# Design review: a minibinder for a Streptomyces acyl carrier protein

The target is an acyl carrier protein from Streptomyces.

Target sequence: MTETEQLLAAMWQRILDVDEVDSESNFFEYGGNSMDAFRIANMIKETFDVYVPMKSIMTLSTLGSLASAIDAERAAANHPAPDGTVVTEW

Starting binder: SLPKKERLKLVDLLIGYVKKIIKDLKKELKEKDKKEKKKIKKYIKTAKKVLKDLKKYKKNPKFPFDVDKYDFDEDYPANRNLKENLSFVFN

Predicted structure:
């Protein structure tokens, strides 16, 4: 598992109260609901400093697909603007 | 749409989330130049209005919550994310 997947798996283990999570683990098969998705979205912001809306967590339902979306958002947030504009969190 | 009980639980979580957004925007406001400060002040004003309206909805949920009345700047991730989460909960 990637670093992002390892950190995300720890979030799912805690929020969903499950012992084992891997890249193919499905959010809904582990009993994840809309409250869980909202809590995970907040933990993603705290851990990775990116915004992933709760709808995305419920539609990208495997750990691997969510981790890939997080990594894409992290890459986009760190990309410097051509004219020297600094992109920071709001 | 979500069941009323489920929506009210999510409204509680949204209230906490919007309070955190306001806190983070106030911190960022101290670090920005004059032009960006003006934009951040606008975002804080919008977030405070959302917070007020969420609290009103919680006290009297028979009144509708209109996600579309806010002027969100979707180029800013926190604004886009708030709009998307509000839309999921109320639409």
């Amino acid at each position: 598992m990637t670093e992002t997947e390892q950190l995300l798996a720890a979030m799912w283990q805690r929020i969903l109260d499950v012992d084992e999570v891997d890249s193919e683990s499905n959010f809904f098969e582990y009993g994840g609901n809309s409250m869980d998705a909202f809590r995970i979205a907040n933990m993603i912001k705290e851990t990775f400093d990116v915004y992933v809306p709760m709808k995305s967590i419920m539609t990208l339902s495997t750990l691997g697909s969510l981790a890939s979306a997080i990594d894409a958002e992290r890459a986009a947030a760190n990309h410097p603007a051509p004219d020297g504009t600094v992109v920071t969190e709001w | 749409s979500l069941p009323k009980k489920e929506r009210l639980k999510l409204v509680d979580l949204l209230i906490g989330y919007v309070k955190k957004i306001i806190k983070d925007l106030k911190k960022e406001l101290k670090e920005k130049d004059k032009k960006e400060k003006k934009k951040i002040k606008k975002y804080i004003k919008t977030a405070k209005k959302v917070l007020k309206d969420l609290k009103k909805y919680k006290k009297n949920p028979k009144f509708p919550f209109d996600v579309d009345k806010y002027d969100f700047d979707e180029d800013y991730p926190a604004n886009r994310n708030l709009k998307e989460n509000l839309s999921f909960v109320f639409n």

Nothing here was measured: every structure and outcome is a computed prediction.

## 1. Glu28 to Asn, Ala78 to Thr

The first mutant changed the binder's Glu28, which had no steady target contact, and Ala78, which rested against the target's Tyr51. The pair greatly impaired predicted binding, and the starting design remained the current lead. No reliable bound structure emerged. A branched threonine may have crowded Tyr51, but neither mutation was tested alone.

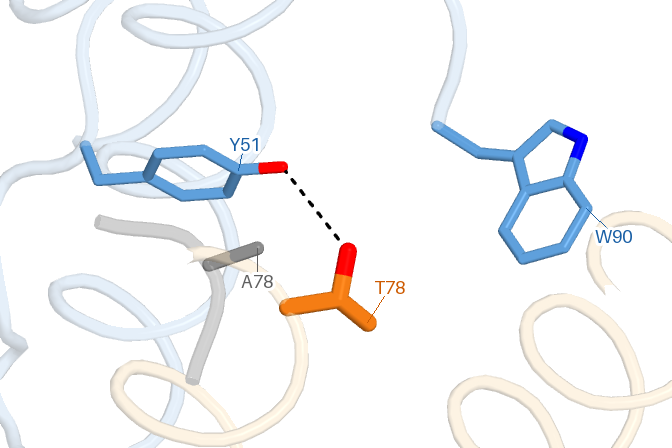
Ala78 to Thr near target Tyr51 and Trp90, with the old side chain gray, the new one orange and target residues blue. Dashes in these pictures mark polar contacts in a single prediction; the description keeps to bonds found in a majority of the models.

## 2. Tyr76 to Arg

Tyr76 sat in a binder loop without a lasting target contact. Versus the current lead, the arginine mutant was predicted to bind better, and it was carried forward. Arg76 made no steady contact either, so the contacts did not explain the gain.

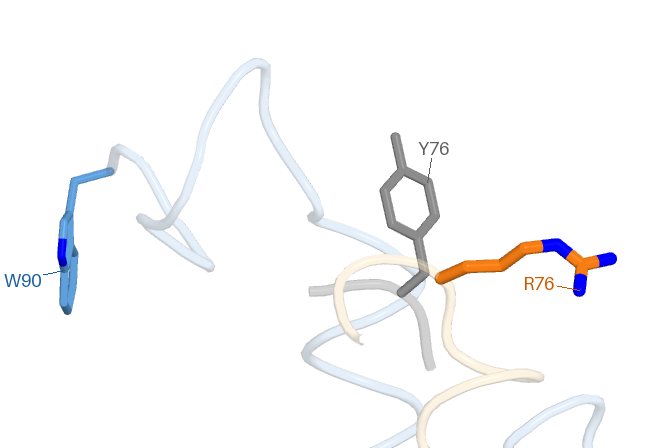
Tyr76 to Arg, with target Trp90.

## 3. Asn85 to Val, Phe88 to Trp

In the binder's third helix, Asn85 touched target Met54 and hydrogen-bonded to its backbone, while Phe88 lay against target Met54, Lys55 and Met58. These mutations left a much weaker predicted binder, with no dependable placement. Valine cannot form that side-chain hydrogen bond and tryptophan may have been too large; either could have been responsible.

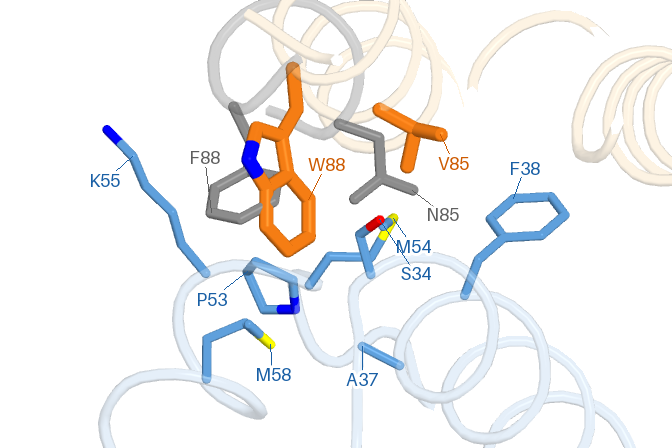
Asn85 to Val and Phe88 to Trp, with target Phe38, Pro53, Met54, Lys55 and Met58.

## 4. Glu84 to Arg

Glu84, on the same helix, touched target Pro53. With arginine there, the modelled interaction was severely undermined and the binding mode became uncertain. Reversing the charge near target Lys55 may have been unfavorable.

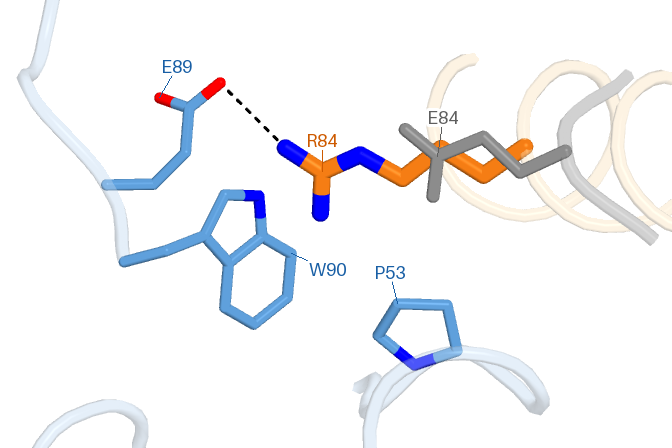
Glu84 to Arg, with target Pro53, Glu89 and Trp90.

## 5. Leu13 to Val, Asn81 to Ala

Leu13, in the binder's first helix, contacted target Met35 and Phe38, and Asn81, in the third, contacted target Tyr51. Together the mutations sharply reduced predicted binding and gave no trustworthy complex. Both shortened a side chain, plausibly leaving gaps at the interface.

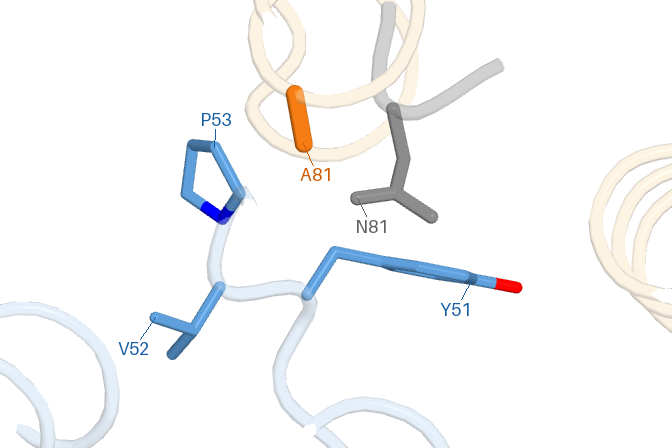
Asn81 to Ala, with target Tyr51, Val52 and Pro53.

## 6. Arg76 to Tyr, Phe88 to Asp

This mutant reverted Arg76, which lacked steady contacts, and replaced the ring lying on target Met54, Lys55 and Met58. It was predicted to bind far worse than the current lead and could not be placed reliably. The starting design had docked with Tyr76, so the likelier cause was the small, charged aspartate facing greasy methionines.

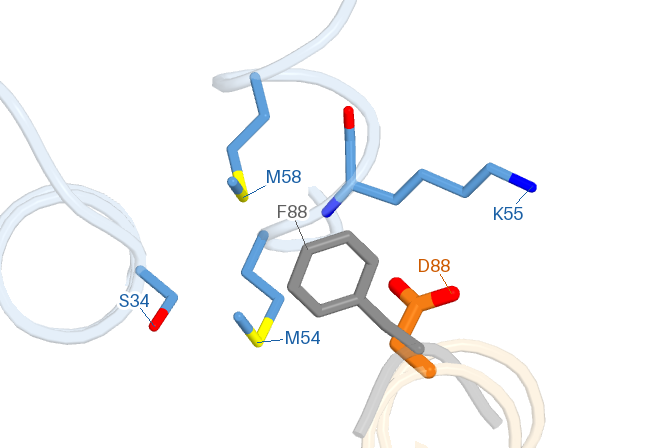
Phe88 to Asp, with target Ser34, Met54, Lys55 and Met58.

## 7. Lys9 to Met, Pro77 to Asn

Binder Lys9 leaned on target Met35, and Pro77 on target Tyr51. The mutations left a weaker predicted binder and were dropped. Met9 kept the Met35 contact. Asn77 hydrogen-bonded to the target's Tyr51 backbone and Glu73, and binder Asp24 to Tyr51. However, Asn85 lost its packing against target Met54, and Phe88 moved from target Lys55 toward Ser34. The new polar contacts apparently did not repay the disturbed packing.

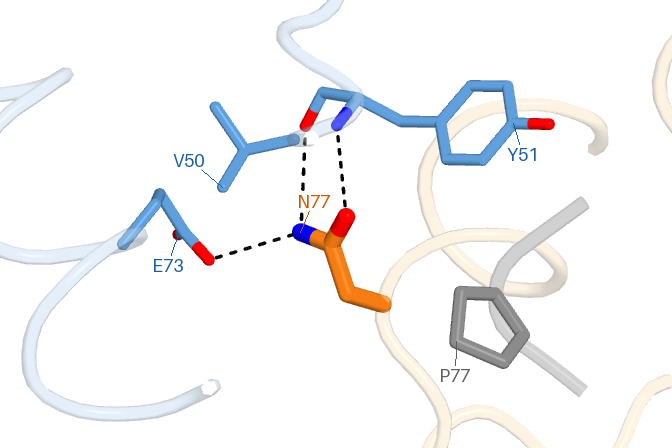
Pro77 to Asn, with target Val50, Tyr51 and Glu73.

## 8. Leu14 to Phe, Tyr17 to Leu

Both residues, in the binder's first helix, touched target Phe38. With the two mutations, the predicted interaction was greatly reinforced, and this mutant became the current lead. Phe14 and Leu17 still met Phe38, now joined by binder Leu10. Binder Val89 reached target Met54, while Glu84 drew away from target Pro53. Moving the aromatic ring one helical turn probably gave a snugger nonpolar fit around Phe38, although the credit belonged to the pair.

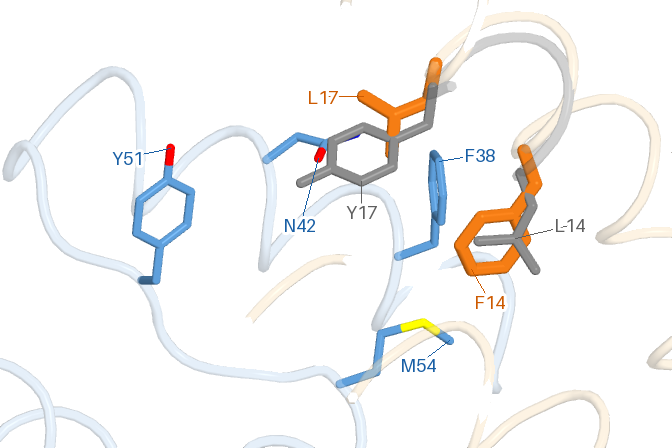
Leu14 to Phe and Tyr17 to Leu, with target Phe38, Asn42, Tyr51 and Met54.

## 9. Phe88 to Tyr

This mutation added a hydroxyl to the ring contacting target Met54, Lys55 and Met58. It impaired predicted binding and was not kept. Tyr88 retained those partners, but target Met54 lost binder Val89 and gained Phe14, and binder Glu6 settled against target Ser34 and Met35. The hydroxyl may have fitted poorly in this largely nonpolar site.

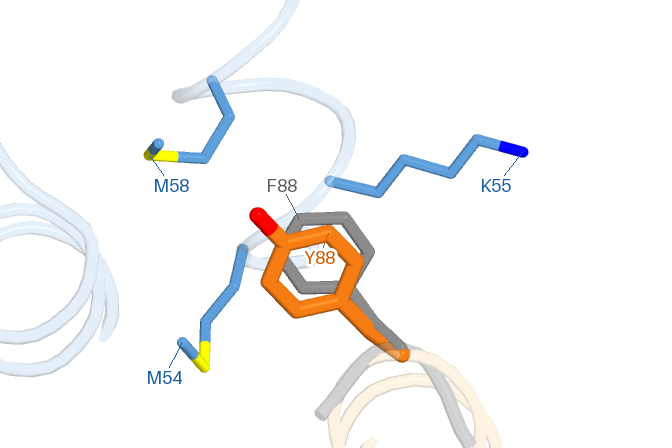
Phe88 to Tyr, with target Met54, Lys55 and Met58.

## 10. Asn85 to Gln

Asn85 touched target Met54 and hydrogen-bonded to its backbone. Versus the current lead, the glutamine mutant was predicted to bind far worse. Gln85 preserved both interactions and also touched target Pro53, so no lost contact accounted for the drop. The longer side chain may have reached the same backbone only with strain.

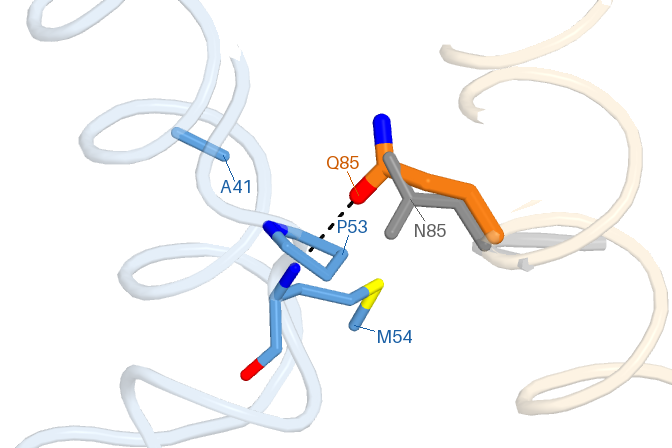
Asn85 to Gln, with target Ala41, Pro53 and Met54.

## 11. Lys39 to Glu, Asn81 to Phe

Lys39, in the binder's second helix, had no steady target contact, whereas Asn81 touched target Tyr51. The mutations left a weaker predicted binder. Glu39 also stayed clear of the target. Phe81 spread across target Ala41, Tyr51, Val52 and Pro53, and binder Glu84 and Asn85 met Pro53 too. The broader contact did not necessarily mean a better fit, though the charge reversal could also have contributed.

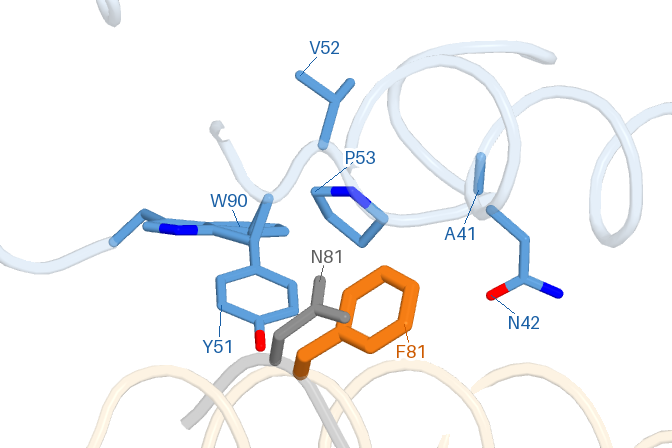
Asn81 to Phe, with target Ala41, Tyr51, Val52 and Pro53 among its neighbors.

## 12. Lys9 to Arg, Asn81 to Phe

Here the mutation at Asn81, beside target Tyr51, was paired with one at Lys9, beside target Met35. The modelled interaction was undermined, and the current lead stood. Arg9 kept the Met35 contact, and the contacts around Phe81 matched the previous mutant's. A loss in both pairings cast suspicion on the bulky ring without isolating it.

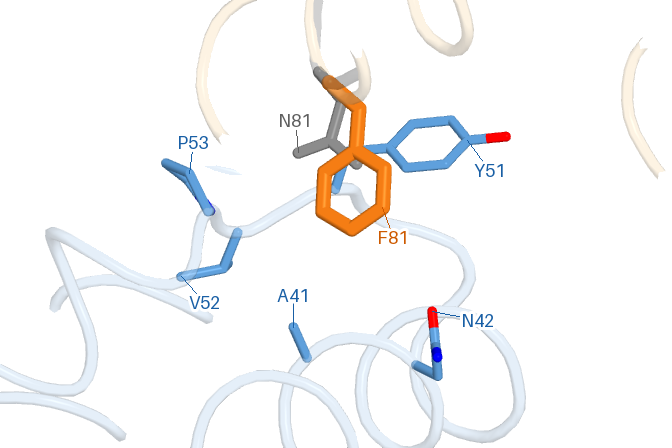
Asn81 to Phe, with target Ala41, Asn42, Tyr51, Val52 and Pro53.

## 13. Phe88 to Ile

This mutation put a branched aliphatic side chain where the ring met target Met54, Lys55 and Met58. It severely impaired predicted binding, leaving no credible docked structure. Hydrophobicity alone seemed insufficient; the site probably needed phenylalanine's reach and flat face.

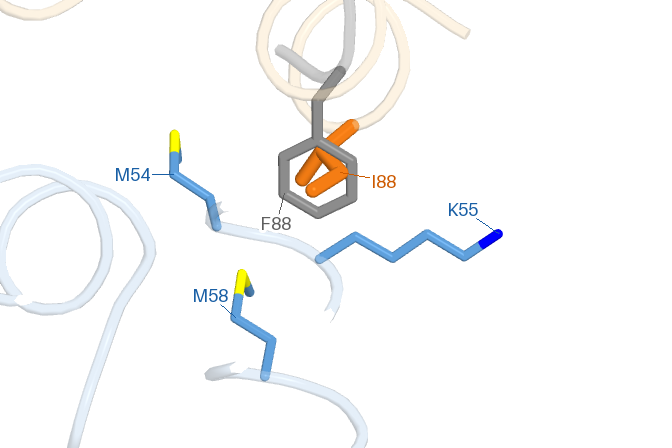
Phe88 to Ile, with target Met54, Lys55 and Met58.

## 14. Lys9 to Arg, Glu84 to Asp

Binder Lys9 touched target Met35, and Glu84 now only grazed target Pro53. The mutant was predicted to bind worse than the current lead. Both new residues kept those contacts. Binder Glu6 engaged target Ser34 more closely and Phe14 reached target Met54, but Leu10 left target Phe38 and Val89 left Met54. These charge-preserving mutations may have shifted the nonpolar packing unfavorably.

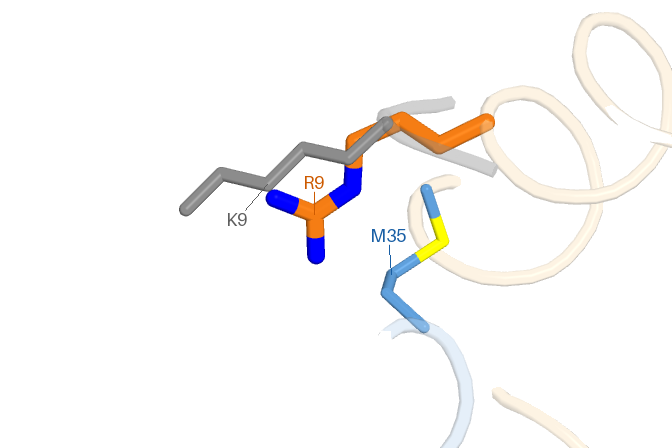
Lys9 to Arg, with target Met35.

## 15. Glu6 to Lys

Glu6, early in the binder's first helix, hydrogen-bonded to target Ser34. Lysine left a far weaker predicted binder whose position on the target was uncertain. It cannot accept a hydrogen bond as glutamate does, which probably removed an anchor.

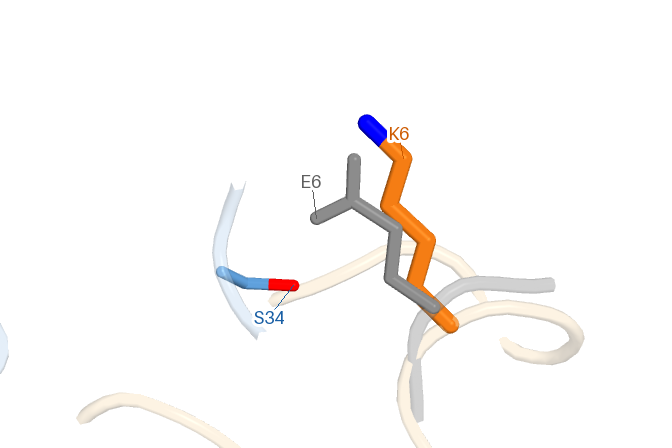
Glu6 to Lys, with target Ser34.

## 16. Val11 to Ser, Asp75 to Asn

Neither Val11, in the binder's first helix, nor Asp75, in a loop, had a steady target contact. With both mutations the predicted interaction was reinforced, and the mutant became the current lead. The new residues made no steady contacts themselves, but binder Ile21, Leu25 and Tyr43 now met the target's terminal Trp90. The effect was presumably indirect; perhaps removing a negative charge eased the approach of the target's acidic tail.

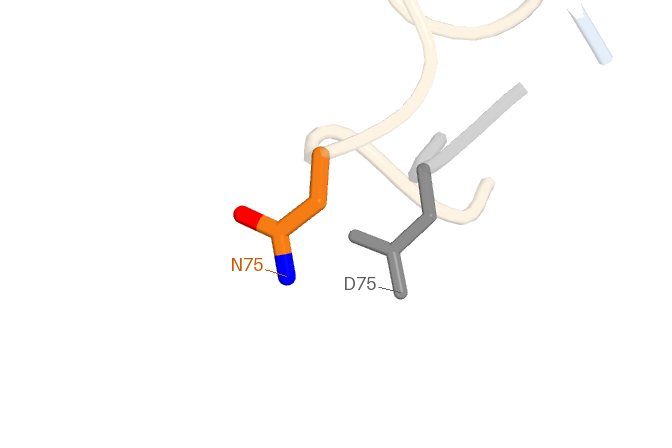
Asp75 to Asn, with no target residue close enough to be drawn.

## Final design

Mutant 16 was the best overall and was predicted to bind far better than the start, with a confidently modelled interface. It carried Val11 to Ser, Leu14 to Phe, Tyr17 to Leu, Asp75 to Asn and Tyr76 to Arg.

Final sequence: SLPKKERLKLSDLFIGLVKKIIKDLKKELKEKDKKEKKKIKKYIKTAKKVLKDLKKYKKNPKFPFDVDKYDFDENRPANRNLKENLSFVFN

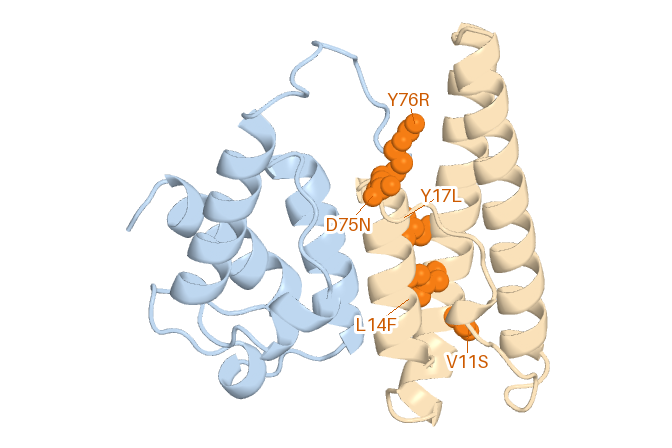
The final complex, with the target pale blue, the binder pale orange and side chains that differ from the start as orange spheres.

## What the predictions favor

The predictions favor close nonpolar packing on the target's Met35, Phe38 and Met54, supplied by binder Leu10, Leu13, Phe14, Leu17 and Val89. Against target Met54, Lys55 and Met58, they favor phenylalanine at binder position 88; every mutant that replaced it fared worse. They also favor precisely sized polar anchors: Glu6 for target Ser34 and Asn85 for the Met54 backbone.

Beside target Tyr51, the compact Pro77, Ala78 and Asn81 are worth retaining, though they were only mutated in pairs. In the final model, binder Ile21, Leu25, Tyr43 and residues 76 to 79 gathered around the target's tail, with Arg76 hydrogen-bonding to Thr88 and the Trp90 backbone. These contacts appeared late and were not probed further.

The predictions argue against lysine at binder position 6, arginine at 84 and a longer side chain at 85. They also caution against treating added contacts as progress, since several mutants gained them and still lost predicted affinity.